# Editing a nanobody against an archaeal MBL fold metallo-hydrolase

The target is an MBL fold metallo-hydrolase from Archaea.

Target sequence: MHKIFIPGTAGDYESVCEGKSSGGIIIYGEKTIIIDPGIGFIVKSGLKKADLILISDNDLLYSNDTNALIKTFNAKICDNNYDNIKKIQNSFKIMTQKYILGYINNLKLTKSFAEEFKDTNILVLRCETITVDDMINLIEYINPELTILTGFKKNIDPIEYTRNLKKELQKYKKENIKTQIVAAKEQMTINPESYNIKLKQKSLKGFI

Starting nanobody, numbered sequentially rather than by an antibody scheme: EVQLVESGGGLVQAGGSLRLSCVASGIDISNNFLAWYRQPPGNERDWVATIGRSETLYADSVKGRFTVSRDNAKNTLYLQMNSLEPEDTATYYCWDRYSDIWGQGTLVTVSS

All structures and effects on binding described here are computed predictions, and none is a laboratory measurement.

(1) The first candidate carries T50R, in CDR2 of the binder. In the starting design, which serves as the parent, Thr50 rests against target Met95 and hydrogen-bonds to the backbone of target Gln97. With T50R applied, binding to the target is predicted to be greatly reduced. The variant cannot be placed reliably, so its contacts are unknown. Threonine is short, and its reach to the target backbone suggests that the two proteins lie close together here, probably too close for a long, charged arginine.

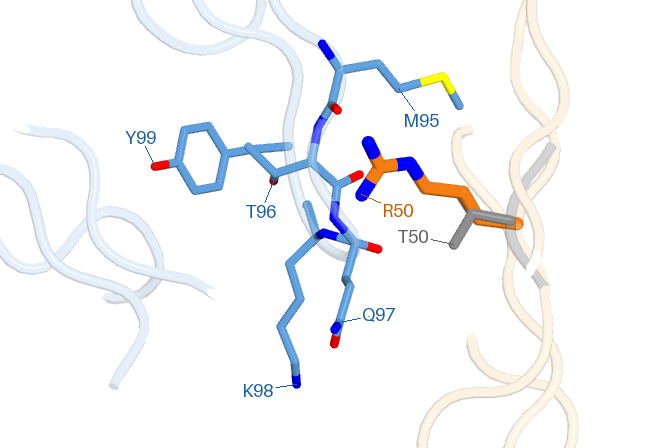
T50R is overlaid on the parent's pose near target Met95 and Gln97, with the old side chain in gray, the new one in orange and target residues in blue. The close-ups each come from a single predicted structure, whose polar contacts are dashed; the description keeps to bonds found in a majority of the models.

(2) E55Y changes another CDR2 residue. Binder Glu55 forms a salt bridge with target Lys93 and lies against target Met95, but it also sits near the like charge of target Asp119. The modelled complex with the E55Y variant is less tight than the parent's. No dependable arrangement emerges for the tyrosine. A neutral ring would remove both the repulsion and the salt bridge, and the result suggests that the bridge matters more, although the added bulk may also contribute.

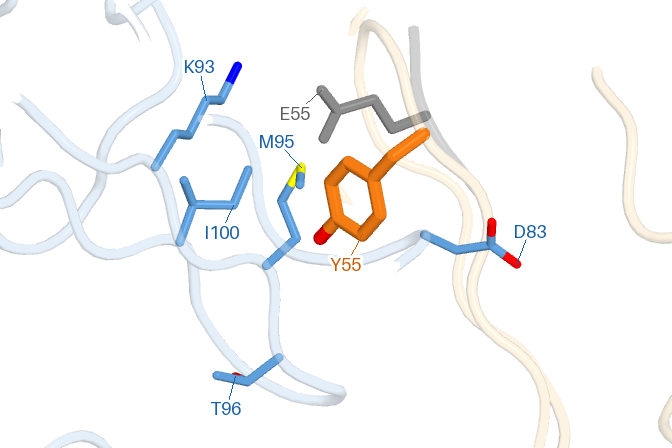
E55Y is shown with target Asp83, Lys93 and Met95.

(3) L57K replaces a CDR2 leucine that nestles against target Asn84, Met95 and Thr96. The predicted affinity conferred by L57K trails that of the parent by a wide margin. Where this variant would sit is uncertain. Leucine can be shielded from water at little cost, whereas lysine's charged tip needs water or a suitable partner, and these uncharged target residues probably offer too little compensation.

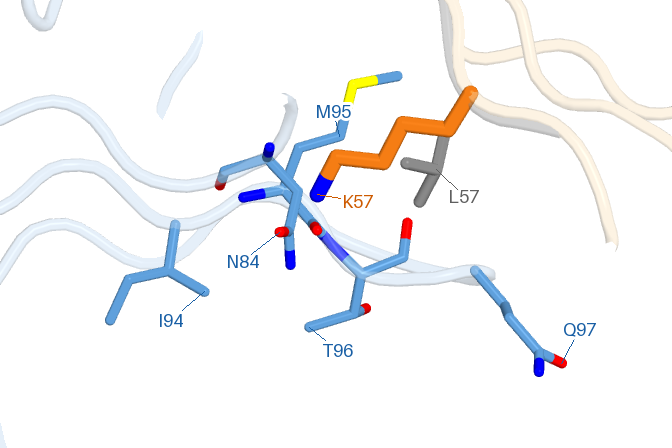
L57K is overlaid on the parent's pose beside target Asn84, Met95 and Thr96.

(4) T50I returns to the binder threonine that touches target Met95 and bonds to the backbone of target Gln97. For the T50I variant, computed affinity falls relative to the parent. The predicted placement is too doubtful to yield contacts, but the chemistry is informative. Isoleucine branches at the same carbon as threonine, yet is larger and has no hydroxyl, so a lost hydrogen bond, crowding or both are plausible causes.

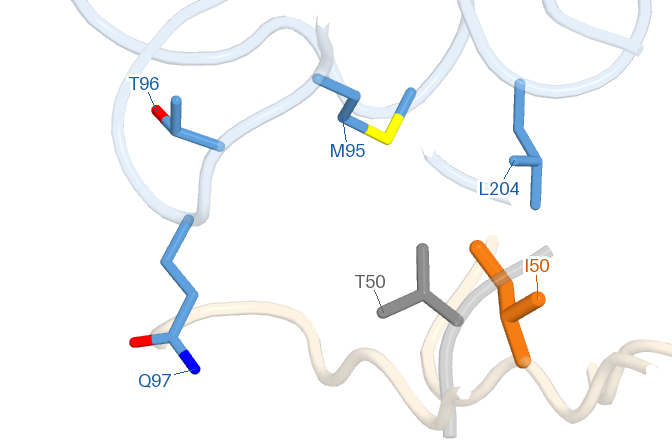
T50I appears with target Met95, Thr96 and Gln97.

(5) Y98V moves to CDR3, where binder Tyr98 only grazes target Asn196 and Lys198. The Y98V form of the binder is expected to grip the target about as tightly as the parent, and the edit is not kept. Valine makes similarly faint contact, with target Ile197 and Lys198, and elsewhere binder Glu55 no longer lies close to target Asp119. The aromatic ring apparently adds little at this edge of the interface.

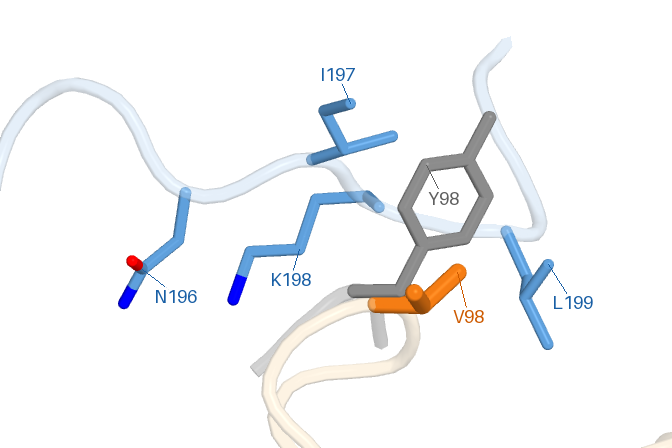
Y98V is shown beside target Asn196, Ile197 and Lys198.

(6) Y98N puts a small polar amide in place of the same tyrosine, with its light touch on target Asn196 and Lys198. The Y98N variant is predicted to gain affinity for the target, and it becomes the parent. Binder Asn98 has no consistent contact with the target, so contacts do not explain the gain. One possibility is that asparagine suits the loop's shape or exposure to water better than either tyrosine or valine does.

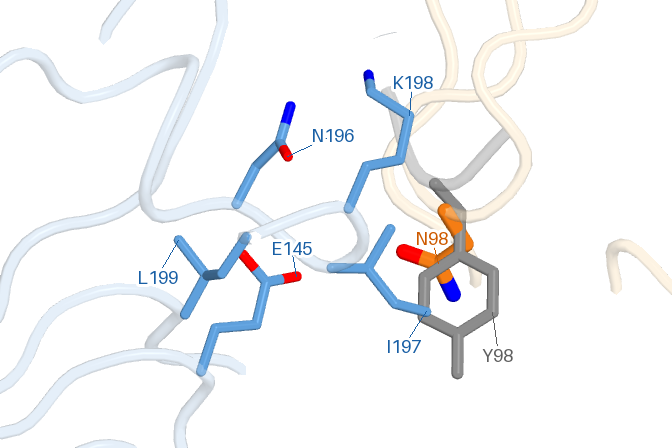
Y98N is drawn with target Glu145, Asn196 and Lys198.

(7) T56W, made on the parent that now carries Y98N, changes a CDR2 threonine that just brushes target Met95. With T56W applied, modelled binding is sharply reduced. The prediction settles on no trustworthy complex. Binder Thr56 lies between Glu55 and Leu57, which both engage the target, so a bulky indole may disturb these neighbours or the loop that holds them. Light contact does not necessarily mean there is room to fill.

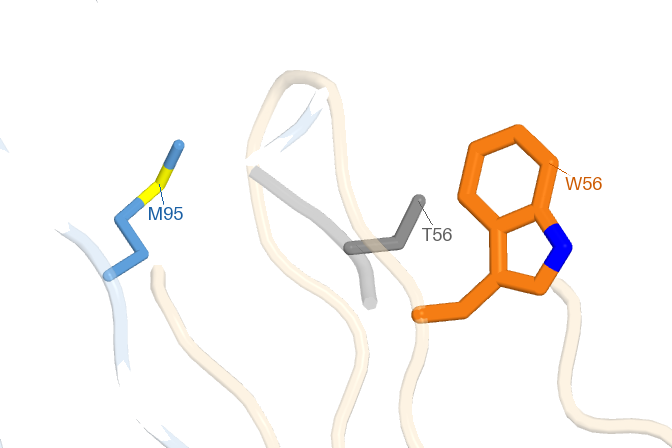
T56W is shown with target Met95.

(8) F33L alters CDR1, where binder Phe33 lies against target Met95, Gln97, Lys98, Tyr99 and Ile100. The complex with the F33L variant is predicted to be tighter than the parent's, so F33L joins Y98N in a new parent. Leucine keeps the contacts with target Lys98, Tyr99 and Ile100. Elsewhere, binder Thr50 now also presses against target Gln97, binder Arg97 gains a hydrogen bond to the backbone of target Pro192, and binder Leu57 loses touch with target Met95. A smaller hydrophobic side chain may let the surrounding loops settle more comfortably, even though it touches less of the target itself.

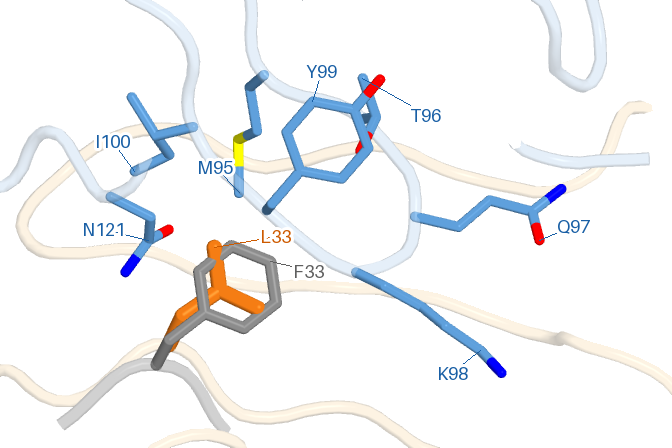
F33L appears among target Met95, Gln97, Lys98, Tyr99 and Ile100.

(9) R97Y replaces a CDR3 arginine of the binder. On the target, this arginine forms a salt bridge with Glu145, leans on Tyr99 and Asn121, and hydrogen-bonds to Tyr195 and to the backbones of Lys98 and Pro192. The computed affinity conferred by R97Y roughly equals that of the parent, which stays in place. The binder adopts a different pose, however, with Tyr97 against target Glu30 and Asn84 and hydrogen-bonded to the latter. The tie therefore compares two arrangements and does not show that tyrosine can do arginine's job in the original one.

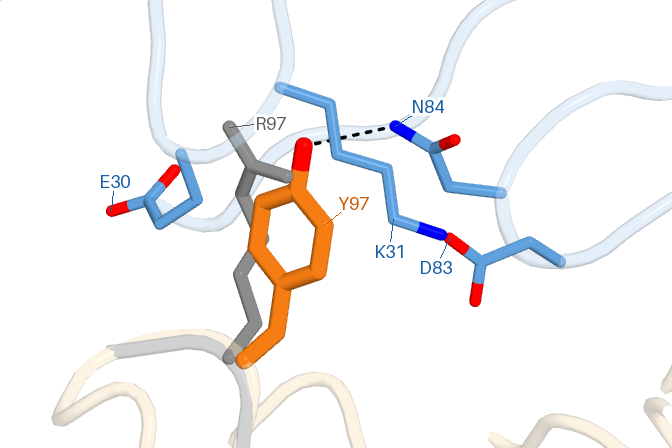
R97Y is shown near target Glu30 and Asn84, with the parent overlaid on the variant's pose.

(10) L33P edits the binder's new CDR1 leucine, which contacts target Lys98, Tyr99 and Ile100. For the L33P variant, predicted affinity falls steeply relative to the parent. No reliable binding geometry is found. Proline restricts the backbone, lacks an amide hydrogen and has less reach than leucine, so it probably distorts this segment while giving up useful packing. The benefit of a smaller residue here appears to have limits.

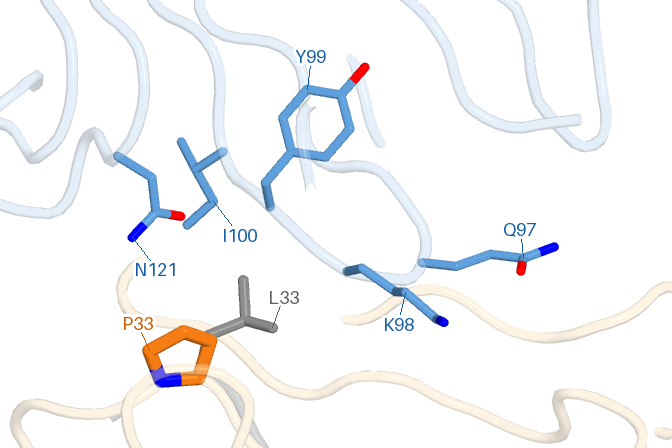
L33P is overlaid on the parent's pose near target Lys98, Tyr99 and Ile100.

(11) L57G removes the side chain of binder Leu57, which in this parent sits against target Asn84 and Thr96. The L57G form is expected to grip the target far less tightly. Its position on the target is unresolved. Glycine would leave a gap and make the backbone more flexible. Together with the lysine result, this suggests that the position needs nonpolar bulk.

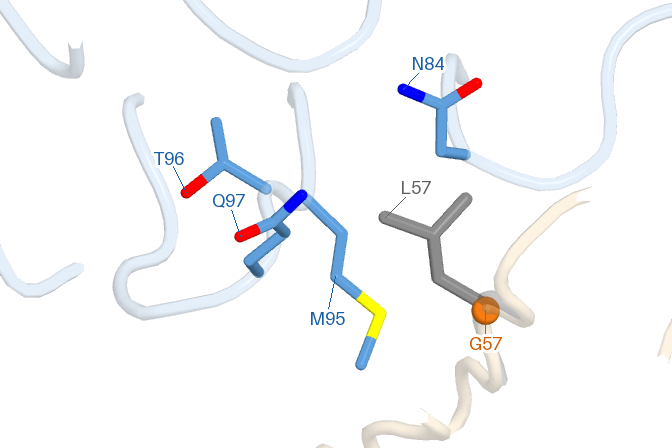
L57G is overlaid on the parent's pose beside target Asn84 and Thr96.

(12) L57F gives an aromatic ring to the same binder position, again replacing the leucine that meets target Asn84 and Thr96. The L57F variant is predicted to keep about the affinity of the parent, and leucine is retained. Phenylalanine preserves those contacts and also reaches target Met95, while binder Arg97 loses its hydrogen bond to target Tyr195. The site seems to accept either sizeable hydrophobic residue, with no net reward for the larger one.

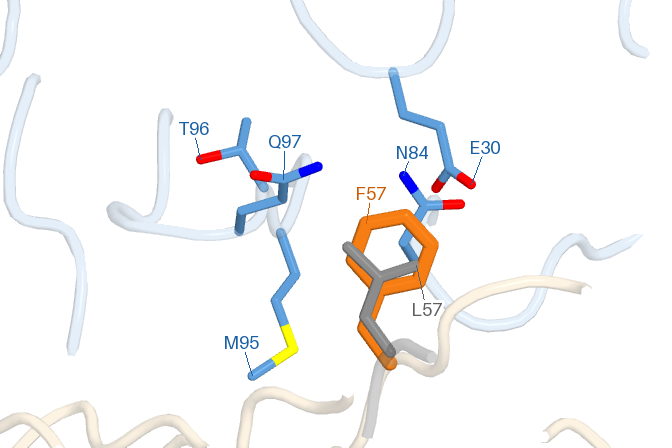
L57F is drawn with target Asn84, Met95 and Thr96.

(13) T50I is tried again, this time alongside the parent's F33L+Y98N. Binder Thr50 now lies against both Met95 and Gln97 of the target and still bonds to the Gln97 backbone. With T50I applied, computed binding is greatly reduced. Once more the variant has no credible placement. Losses on two different parents, along with the arginine result, strengthen the inference that this spot calls for a small side chain able to hydrogen-bond.

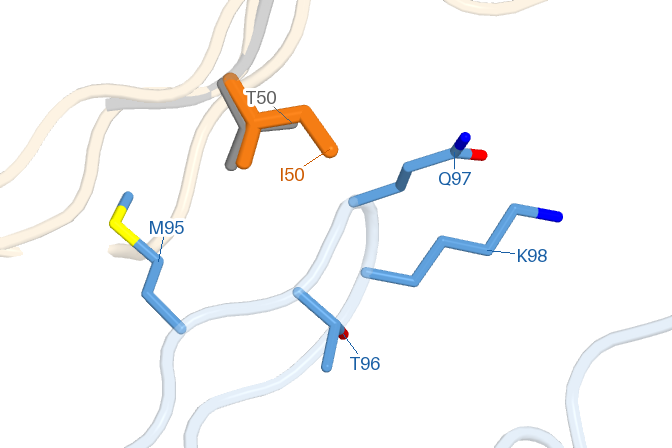
T50I is overlaid on the parent's pose with target Met95, Thr96, Gln97 and Lys98.

(14) I51W enlarges a CDR2 residue that has only glancing contact with target Met95. The modelled complex with the I51W variant is much less tight than the parent's. It is too uncertain to show what the tryptophan touches. In nanobodies this isoleucine usually points into the domain and supports CDR2, so a much larger ring may deform the loop from within.

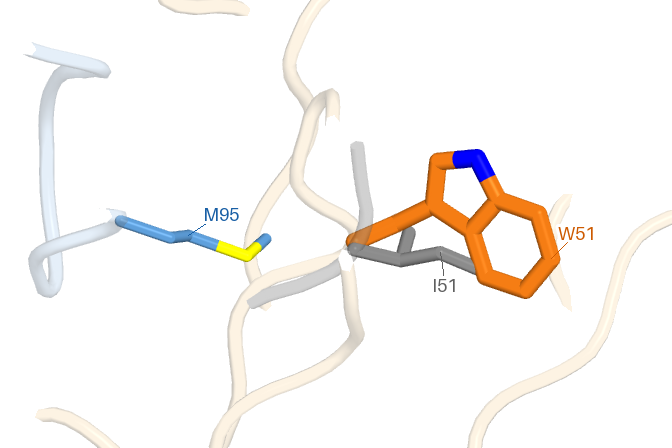
I51W is overlaid on the parent's pose next to target Met95.

(15) R53F changes binder Arg53 in CDR2, which forms a salt bridge with target Glu115 and lies against target Asp119. The predicted affinity conferred by R53F trails far behind that of the parent. The new contacts cannot be assigned with any confidence. Phenylalanine presumably makes a poor neighbour for these acidic residues, since it offers a nonpolar ring where there was a complementary charge.

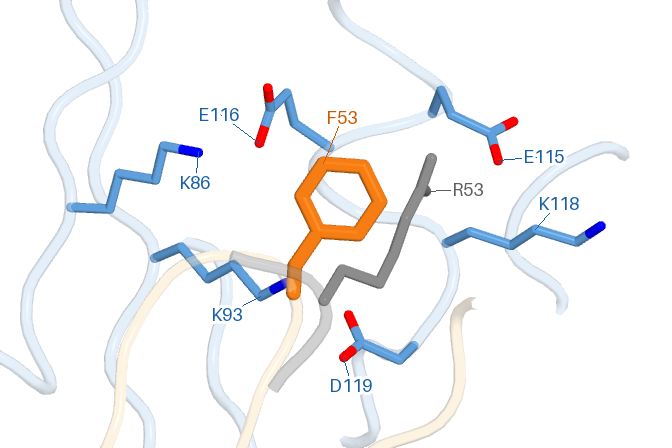
R53F is shown with target Glu115, Glu116, Lys118 and Asp119.

(16) R53K substitutes lysine for the same arginine, the partner of target Glu115 and Asp119. For the R53K variant, predicted affinity rises greatly relative to the parent, and the edit is kept. Lysine itself only skims Glu115 and Asp119, and the new contacts appear elsewhere. Binder Ser54 hydrogen-bonds to target Lys86, binder Glu55 meets target Asn84, and binder Leu33 reaches target Met95, while binder Arg97 gives up its bond to the backbone of target Pro192. A reading that fits both edits at position 53 is that positive charge is useful near this acidic patch, and that the slimmer lysine supplies it while letting CDR2 seat better.

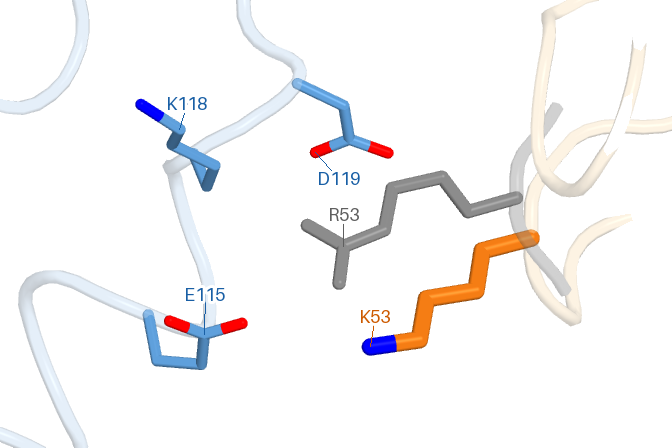
R53K is shown with target Glu115, Lys118 and Asp119.

The best design overall carries F33L+R53K+Y98N. It is predicted to bind far better than the starting nanobody, and its interface is modelled with confidence.

Final sequence: EVQLVESGGGLVQAGGSLRLSCVASGIDISNNLLAWYRQPPGNERDWVATIGKSETLYADSVKGRFTVSRDNAKNTLYLQMNSLEPEDTATYYCWDRNSDIWGQGTLVTVSS

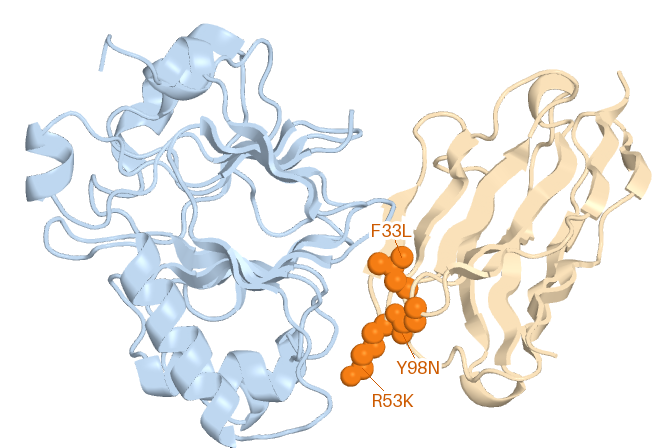
The whole final complex shows the target in pale blue and the binder in pale orange, with the side chains of F33L+R53K+Y98N as orange spheres.

The predictions favor a binder that fits closely around the target stretch from Met95 to Ile100. Binder Leu33 covers target Met95, Lys98, Tyr99 and Ile100, and this medium-sized hydrophobic residue is preferred to phenylalanine. Binder position 50 favors a small, hydrogen-bonding threonine against the backbone of target Gln97, and position 57 favors leucine or phenylalanine against target Asn84 and Thr96. Binder Tyr37 and Trp95 also contact target Lys98, and binder Trp47 meets target Glu30 and Gln97, although no candidate tests their importance.

Around this centre, the predictions favor complementary charges and polar groups. Binder Glu55 pairs with target Lys86 and Lys93, binder Ser54 also bonds to Lys86, and binder Lys53 holds a positive charge near target Glu115 and Asp119. Binder Arg97 ties CDR3 to target Glu145 and the backbone of target Lys98, with tyrosine matching it only in a different pose. At the peripheral binder position 98, asparagine fares best of the residues tried, for reasons the contacts leave open.

The changes to avoid in the binder, according to these predictions, are proline at 33, larger side chains without a hydroxyl at 50, lysine or glycine at 57, aromatic rings in place of the charges at 53 and 55, and tryptophan at 51 or 56. Predicted binding benefits instead from modestly smaller side chains that keep the hydrophobic character of position 33 and the positive charge of position 53.